Mutations in a minibinder against an ImmA/IrrE family metallo-endopeptidase

The target was an ImmA/IrrE family metallo-endopeptidase from Lactobacillaceae, possibly a single domain of it.

Target sequence: MNDILEELFKYIRSLGIEARLMQLSPFTPSACNPHTRRIAVNMNWYNKGELPFQVAHEIGHVLNEDDACILYYSTDVSKSKIEHAANSTALDLLIPIYFRDCDFENVNAANFMSKLAIPARMEEEVRNKLTVYFWGRQ

Starting binder sequence: MDELEKLIELAKKEAEELKEALGEDDDIFRVIPLTSPNGYTIAIQFKNGRVFFFLFKDGETFELIN

Folding the sequences together gives this model.
């Protein structure tokens, strides 16, 4: 069940972001247009566990108002910063959804990252954001 | 149709579907097949400057690079 995806779609609809659900080749990743505030979601992506983070990443580009020219003309350094910011925004979206009914003593950051295929290099940021999230709940 | 021609046509078709879904009104300007150590990258460039990259590895799969 993709209840995380449904929560993401519900959230972005409230922000005027449109999701277009598509059936493309199994290896075509989702995409976005920050100018039109649209995301194209490939519901045929071969690894269904990856979809929530993949979609949240594209939502991140829209929320960050990333320039379309930077997204495809960027150098490695400029693109790396934009991609990291999109991943960071994606975590800000996913953590409240994933952990809303989870008590702090049951938090497993490694399991969260593994289930959603979050890049391992983000582990410190994930742990920091989890700390902030649970602190804000109490 | 040979394998490269099939991959180019697939990349073009999916680039058009993505462009339409994303609300862009433009035409393909250029198709650029690029070699790589393990296969091809096919760049689909639109007249407004947007480029979608489709990576094909060893004839199995491809991916879009945003």
């Amino acid at each position: 069940m993709n209840d995380i995806l449904e929560e993401l779609f519900k959230y972005i609809r409230s922000l005027g972001i449109e999701a277009r659900l598509m059936q493309l080749s199994p290896f075509t990743p989702s995409a976005c247009n920050p100018h039109t505030r649209r995301i194209a979601v490939n519901m045929n992506w071969y690894n269904k566990g990856e979809l929530p983070f993949q979609v949240a990443h594209e939502i991140g580009h829209v929320l960050n108002e990333d320039d379309a020219c930077i997204l495809y003309y960027s150098t490695d350094v400029s693109k790396s910063k934009i991609e990291h910011a999109a991943n960071s925004t994606a975590l800000d979206l996913l953590i409240p959804i994933y952990f809303r009914d989870c008590d702090f003593e049951n938090v497993n950051a490694a399991n969260f990252m593994s289930k959603l295929a979050i890049p391992a290099r983000m582990e410190e940021e994930v742990r920091n954001k989890l700390t902030v999230y649970f602190w804000g709940r109490q | 149709m040979d394998e490269l021609e099939k991959l180019i046509e697939l990349a073009k078709k999916e680039a058009e579907e993505l462009k339409e879904a994303l609300g862009e009104d433009d035409d393909i300007f250029r198709v650029i097949p690029l070699t790589s150590p393990n296969g091809y990258t096919i760049a689909i460039q639109f007249k407004n400057g947007r480029v979608f990259f489709f990576l094909f590895k060893d004839g199995e799969t491809f991916e879009l690079i945003n």

All structures and outcomes here were computed, and none was confirmed by experiment.

1. Model output for Glu17 to Met, in the binder's first helix, indicated improved binding. The glutamate had rested against the target's Leu24, whereas methionine reached both Leu24 and Met22. A flexible, nonpolar side chain probably suited these greasy neighbours better than a charged one. The binder's Phe54 also gained contact with the target's Thr28. This mutant became the working design.

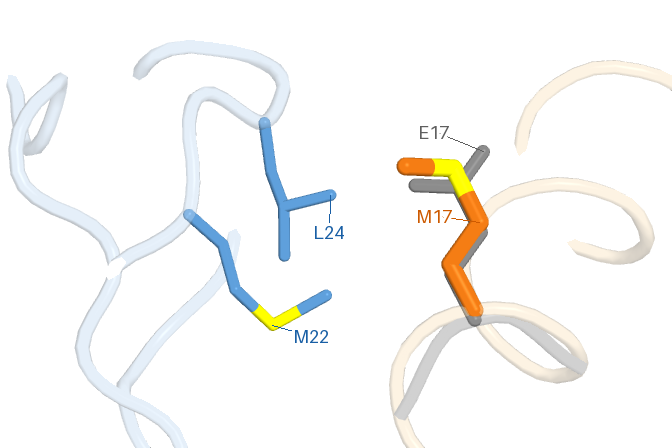
Glu17 to Met beside the target's Met22 and Leu24, with the old side chain in gray, the new one in orange and target residues in blue. Throughout, dashed lines are the polar contacts of just the one model drawn; the discussion ignores those that don't recur across predictions.

2. For this binder, Met17 to Val together with Arg50 to Asn was predicted to hinder binding severely. Met17 had covered the target's Met22 and Leu24. Arg50, on the third strand, had hydrogen-bonded to the target's Cys32 backbone and to Tyr72, also lying against that ring. Both replacements were shorter and may have lacked the reach, but the mutant could not be placed reliably on the target, and neither mutation could be singled out.

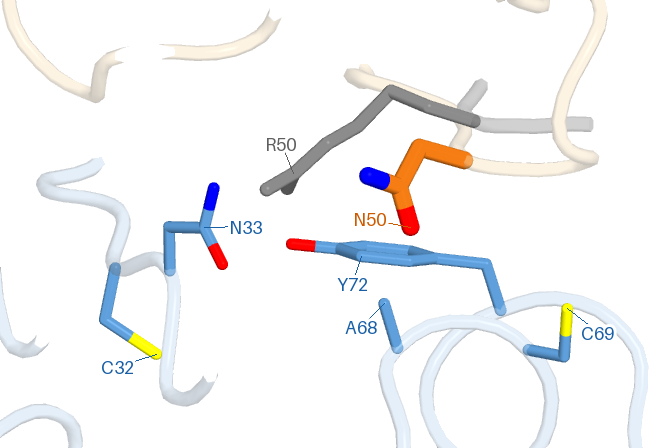
Arg50 to Asn, with the target's Cys32, Asn33, Ala68, Cys69 and Tyr72.

3. With Phe53 to Tyr introduced in the third strand, the predicted affinity held about steady. Either ring only grazed the target's Pro29, so the added hydroxyl apparently had little to offer or disturb. The working design kept Phe53.

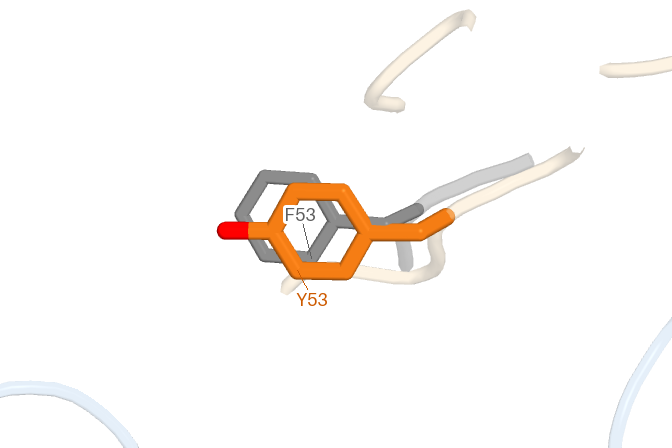
Phe53 to Tyr, with no target residue near enough to draw.

4. Modelling of Leu10 to Ala, Glu20 to His and Glu24 to Asn indicated impaired binding. In the first helix, Ala10 lost a faint contact with the target's Ser25, while His20 brushed the target's Arg38 much as glutamate had. In the following loop, Asn24 gave up a hydrogen bond and close packing with the target's Asn33. The binder's Glu14 and Phe54 also lost packing against the target's Ser25 and Thr28, respectively. Several small losses may have added up, and all three mutations were dropped.

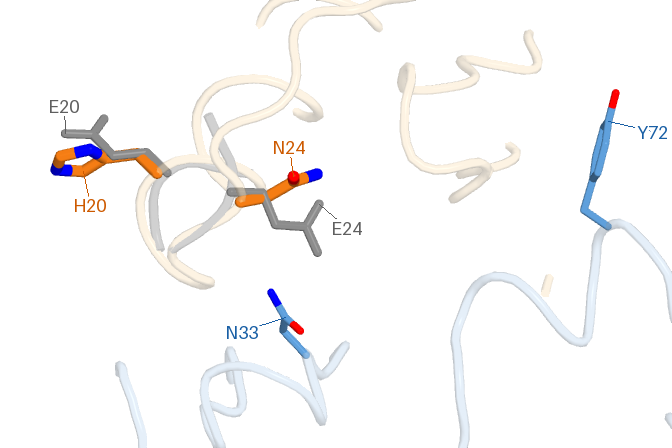
Glu24 to Asn and Glu20 to His, with the target's Asn33 and Tyr72.

5. The pairing of Glu14 to Ser with Arg50 to Trp was predicted to hinder binding greatly. From the first helix, Glu14 had lain against the target's Leu24 and Ser25 and hydrogen-bonded to Ser25 and Thr28. Serine was probably too short to do the same, and a rigid tryptophan was unlikely to reproduce Arg50's hydrogen bonds. No dependable complex emerged to test either idea, and the working design stood.

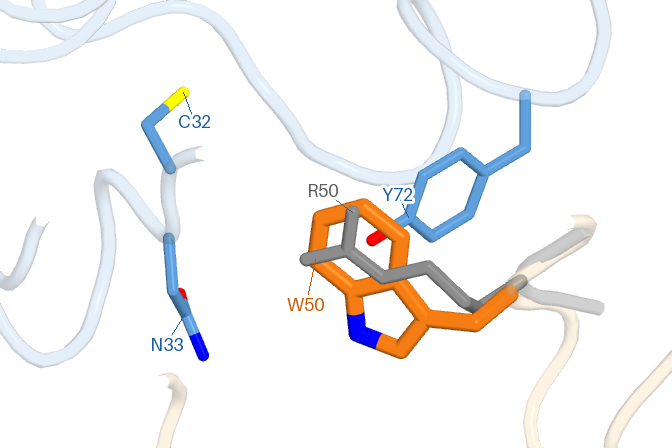
Arg50 to Trp, overlaid on the working design's pose, with the target's Cys32, Asn33 and Tyr72.

6. With Leu22 to Arg introduced, the computed affinity fell sharply, and the binder's position became uncertain. Leu22, at the end of the first helix, had nestled among the target's Ala31, Cys32, Asn33, Arg38, Ile39 and Ala40, while its backbone hydrogen-bonded to Asn33 and Thr36. This snug site probably could not accept a long, positively charged side chain, especially beside Arg38. Leucine stayed.

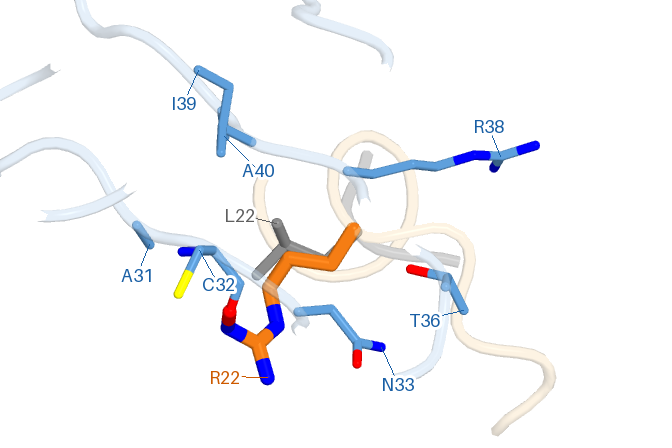
Leu22 to Arg, with the target's Ala31, Cys32, Asn33, Thr36, Arg38, Ile39 and Ala40.

7. Model output for Phe56 to Ser, in the third strand, showed impaired binding. Neither residue touched the target consistently, so the contacts did not explain the result. The ring may have supported the binder's own fold, and it was retained.

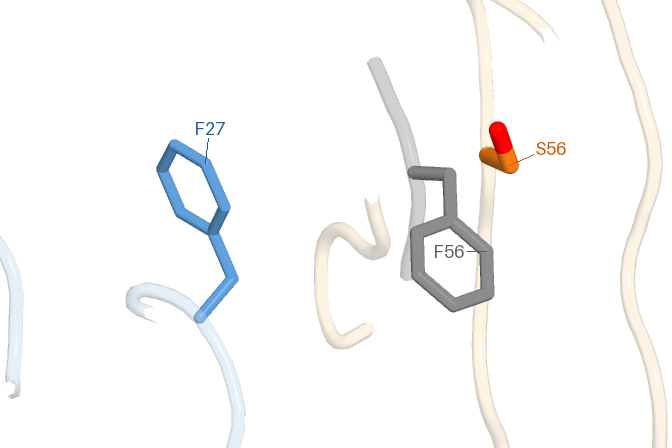
Phe56 to Ser, with the target's Phe27.

8. On its own, Arg50 to Val was predicted to hinder binding. Valine lost all of arginine's interactions with the target's Cys32 backbone and Tyr72, and the binder's Glu24 no longer sat against the target's Asn33. This single mutation suggested that position 50 needed both length and a tip able to donate hydrogen bonds. Arginine was kept.

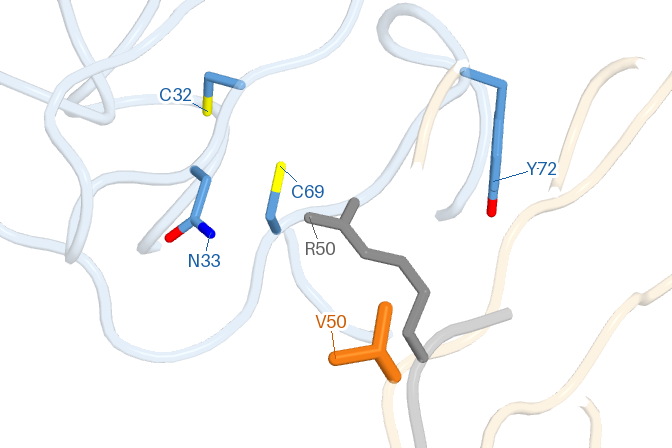
Arg50 to Val, with the target's Cys32, Asn33, Cys69 and Tyr72.

9. With Leu22 to Lys, Gly49 to Met and Arg50 to Met introduced, the modelled affinity fell steeply, leaving no trustworthy arrangement of the two chains. Lysine put a positive charge at position 22, as arginine had, and Met50 offered length without a hydrogen-bond donor. Met49 added bulk to the third strand where glycine had only skimmed the target's Tyr72. Any of the three could have contributed, and none was carried forward.

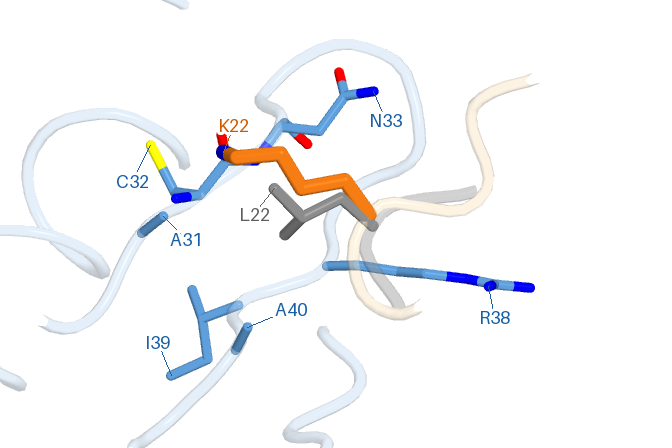
Leu22 to Lys, overlaid on the working design's pose, with the target's Ala31, Cys32, Asn33, Arg38, Ile39 and Ala40.

10. Model output for Glu14 to Gln, Leu18 to Pro and Phe56 to Trp indicated greatly impaired binding, with no reliable docking. Leu18 had touched the target's Leu24 from within the first helix. Proline cannot donate the backbone hydrogen bond a helix needs, which made it a plausible cause. However, this mutant could not separate its effect from the lost charge at 14 or the larger ring at 56. The working design was unchanged.

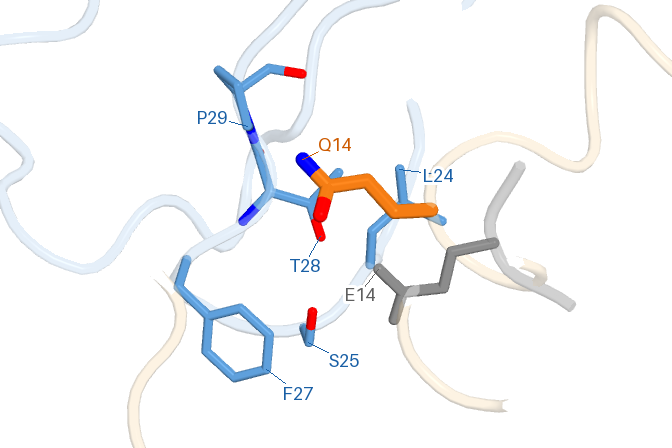
Glu14 to Gln, overlaid on the working design's pose, with the target's Leu24, Ser25, Phe27, Thr28 and Pro29.

11. For this binder, Arg50 to Ile with Phe56 to Met was expected to hinder binding. Isoleucine traded arginine's hydrogen bonds for glancing contacts with the target's Asn33, Ala68 and Tyr72, and Met56 made no lasting contact. The binder shifted on the target, and its Glu24 lost packing with the target's Asn33. The result agreed with the earlier single mutations at both positions, and the pair was discarded.

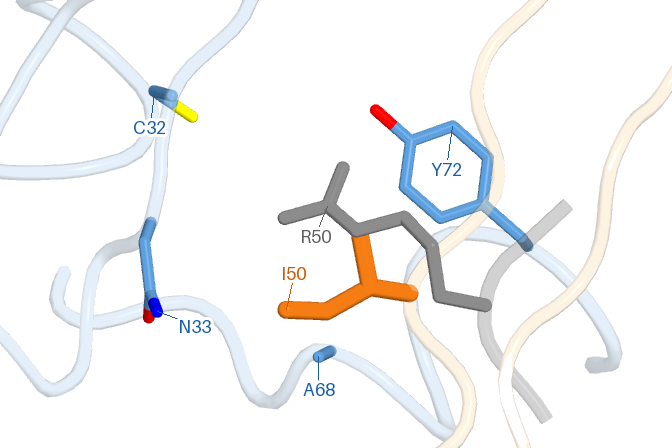
Arg50 to Ile, with the target's Cys32, Asn33, Ala68 and Tyr72.

12. With Phe52 to Met introduced in the third strand, the predicted affinity fell. A light touch on the target's Ala31 vanished, and the binder's Glu14, Leu22 and Glu24 each lost an interaction, with the target's Ser25, Arg38 and Asn33, respectively. New contacts from the binder's Phe62 and Glu63 to the target's Ser25 and Phe27 did not compensate. The ring may have helped position other interface residues, and it stayed.

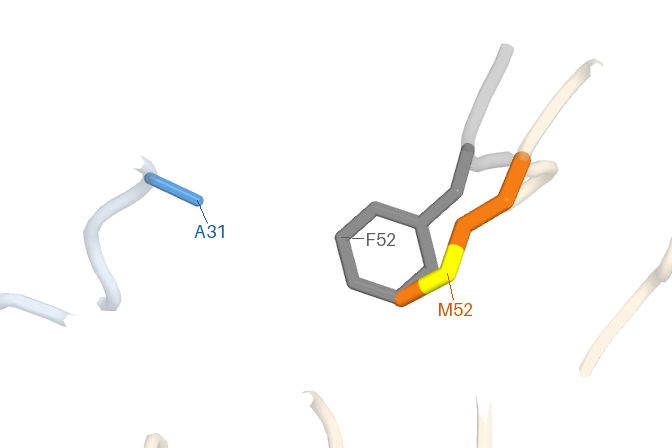
Phe52 to Met, with the target's Ala31.

13. Modelling of Asp26 to Ser, in a loop, with Phe29 to Lys, in the first strand, indicated improved binding. Neither position engaged the target persistently before or after, so the contacts offered no explanation. An effect on the binder's shape or overall charge was possible. Both mutations entered the working design.

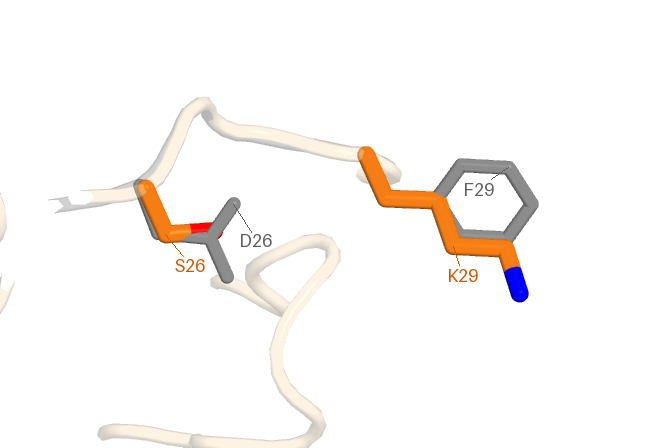
Asp26 to Ser and Phe29 to Lys, with no target residue near enough to draw.

14. Made alone, Glu14 to Gln was predicted to help binding. Glutamine kept the packing with the target's Leu24 and Ser25 and the hydrogen bonds to Ser25, including its backbone, but lost the bond to Thr28. The binder's Phe62 gained contact with the target's Ser25 and Pro26, its Leu64 moved from the target's Pro26 to Leu24, and its Leu22 lost contact with the target's Arg38. A neutral amide perhaps sat more comfortably against this uncharged loop. Gln14 joined the working design, so it was unlikely to have caused the loss in mutant 10.

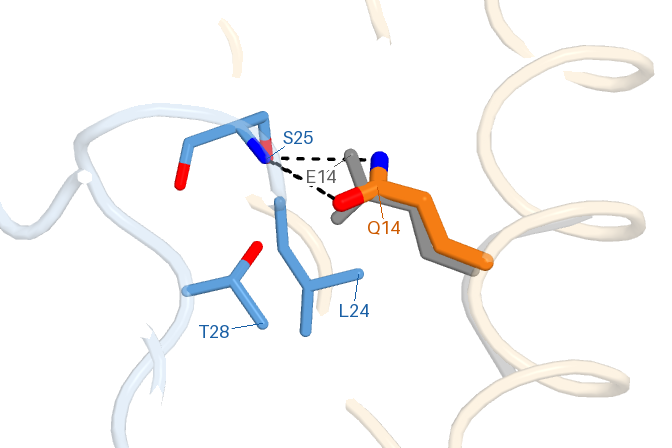
Glu14 to Gln, with the target's Leu24, Ser25 and Thr28.

15. With Gln14 to Glu and the loop mutation Asp27 to Glu introduced, the computed affinity fell. Glu14 regained the hydrogen bond to the target's Thr28, and Leu22 again met the target's Arg38, while Glu27 stayed clear of the interface. However, the binder's Glu60 and Phe62 lost their hold on the target's Ser25 to Phe27 stretch. The extra hydrogen bond was evidently not enough, and neither mutation was kept.

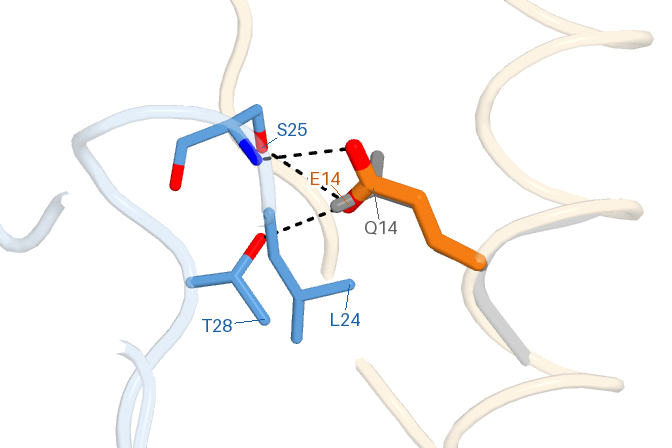
Gln14 to Glu, with the target's Leu24, Ser25 and Thr28.

16. Model output for Phe56 to Asn pointed to impaired binding. The ring had by now come into light contact with the target's Ser25, which asparagine did not maintain. The binder's Lys57 and Glu60 also left the target's Phe27, and Phe62 left the target's Ser25. As with serine, a small polar residue may have failed to support this part of the binder. Phe56 remained.

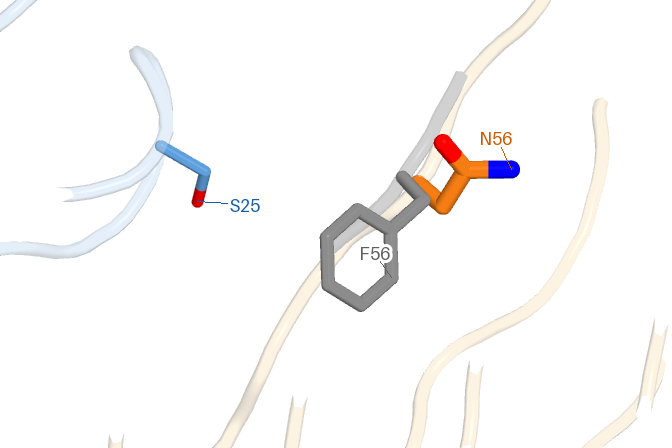
Phe56 to Asn, with the target's Ser25.

17. For this binder, Gln14 to Glu with Thr41 to Asp was predicted to hinder binding. Position 41, in the second strand, stayed out of regular contact with the target. The binder's contacts with the target's Thr28 and Arg38 returned, while its Leu64 lost the target's Leu24. Asp41 may have contributed, but the result again fitted a preference for Gln14. The working design stood.

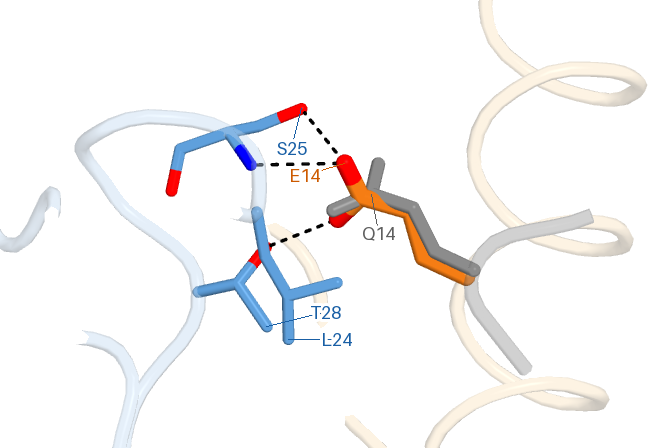
Gln14 to Glu, with the target's Leu24, Ser25 and Thr28.

18. With Glu24 to Leu, Leu34 to Lys and Phe62 to Asp introduced, the predicted affinity rose. The binder's new Leu24 merely brushed the target's Asn33, giving up a hydrogen bond, and position 34, in the first strand, remained off the interface. In the second helix, Asp62 lost the ring's contacts with the target's Ser25 and Pro26. The binder's Leu22 regained the target's Arg38, but Leu64 lost the target's Leu24. These changes, mostly losses, did not explain the gain, and no single mutation could be credited. All three were kept.

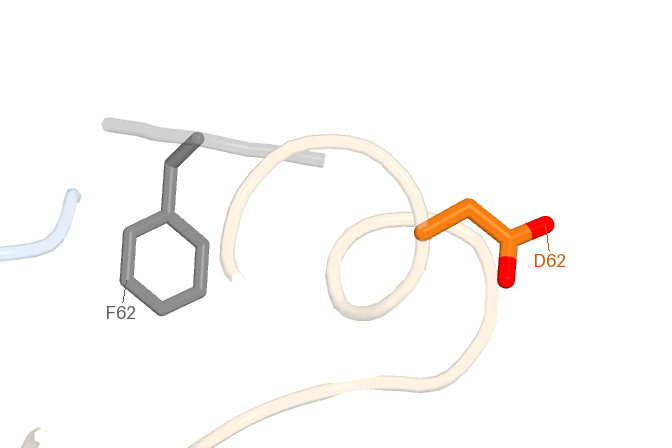
Phe62 to Asp, with the previous binder overlaid on the new pose and no target residue near enough to draw.

Mutant 18 was the best design overall, with a confidently modelled interface and far better predicted binding than the starting design. It carried Gln14, Met17, Leu24, Ser26, Lys29, Lys34 and Asp62.

Final binder sequence: MDELEKLIELAKKQAEMLKEALGLDSDIKRVIPKTSPNGYTIAIQFKNGRVFFFLFKDGETDELIN

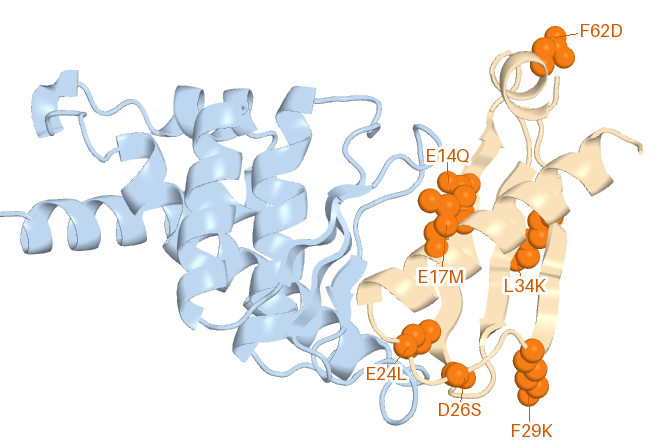
The final complex, with the target in pale blue, the binder in pale orange and side chains that differ from the start as orange spheres.

The predictions favored an interface carried largely by the binder's first helix. Leu22 filled the site formed by the target's Ala31 to Asn33 and Arg38 to Ala40, and the backbone of binder residues 20 to 22 hydrogen-bonded to the target's Arg38, Asn33 and Thr36. Nonpolar Met17 and Leu18 covered the target's Met22 and Leu24, while position 14 did best with a long, neutral amide bonding to the target's Ser25. On the third strand, the predictions favored arginine at 50, reaching the target's Cys32 backbone, and phenylalanine at 52 and 56, perhaps for structural support. Binder residues 54 to 57 and Glu60 lined the target's loop from Ser25 to Thr28.

The predictions argued against a positive charge at binder position 22, short or nonpolar replacements for Arg50, methionine at 52 and small polar residues at 56. Proline within the first helix also looked risky, although it was never tested alone.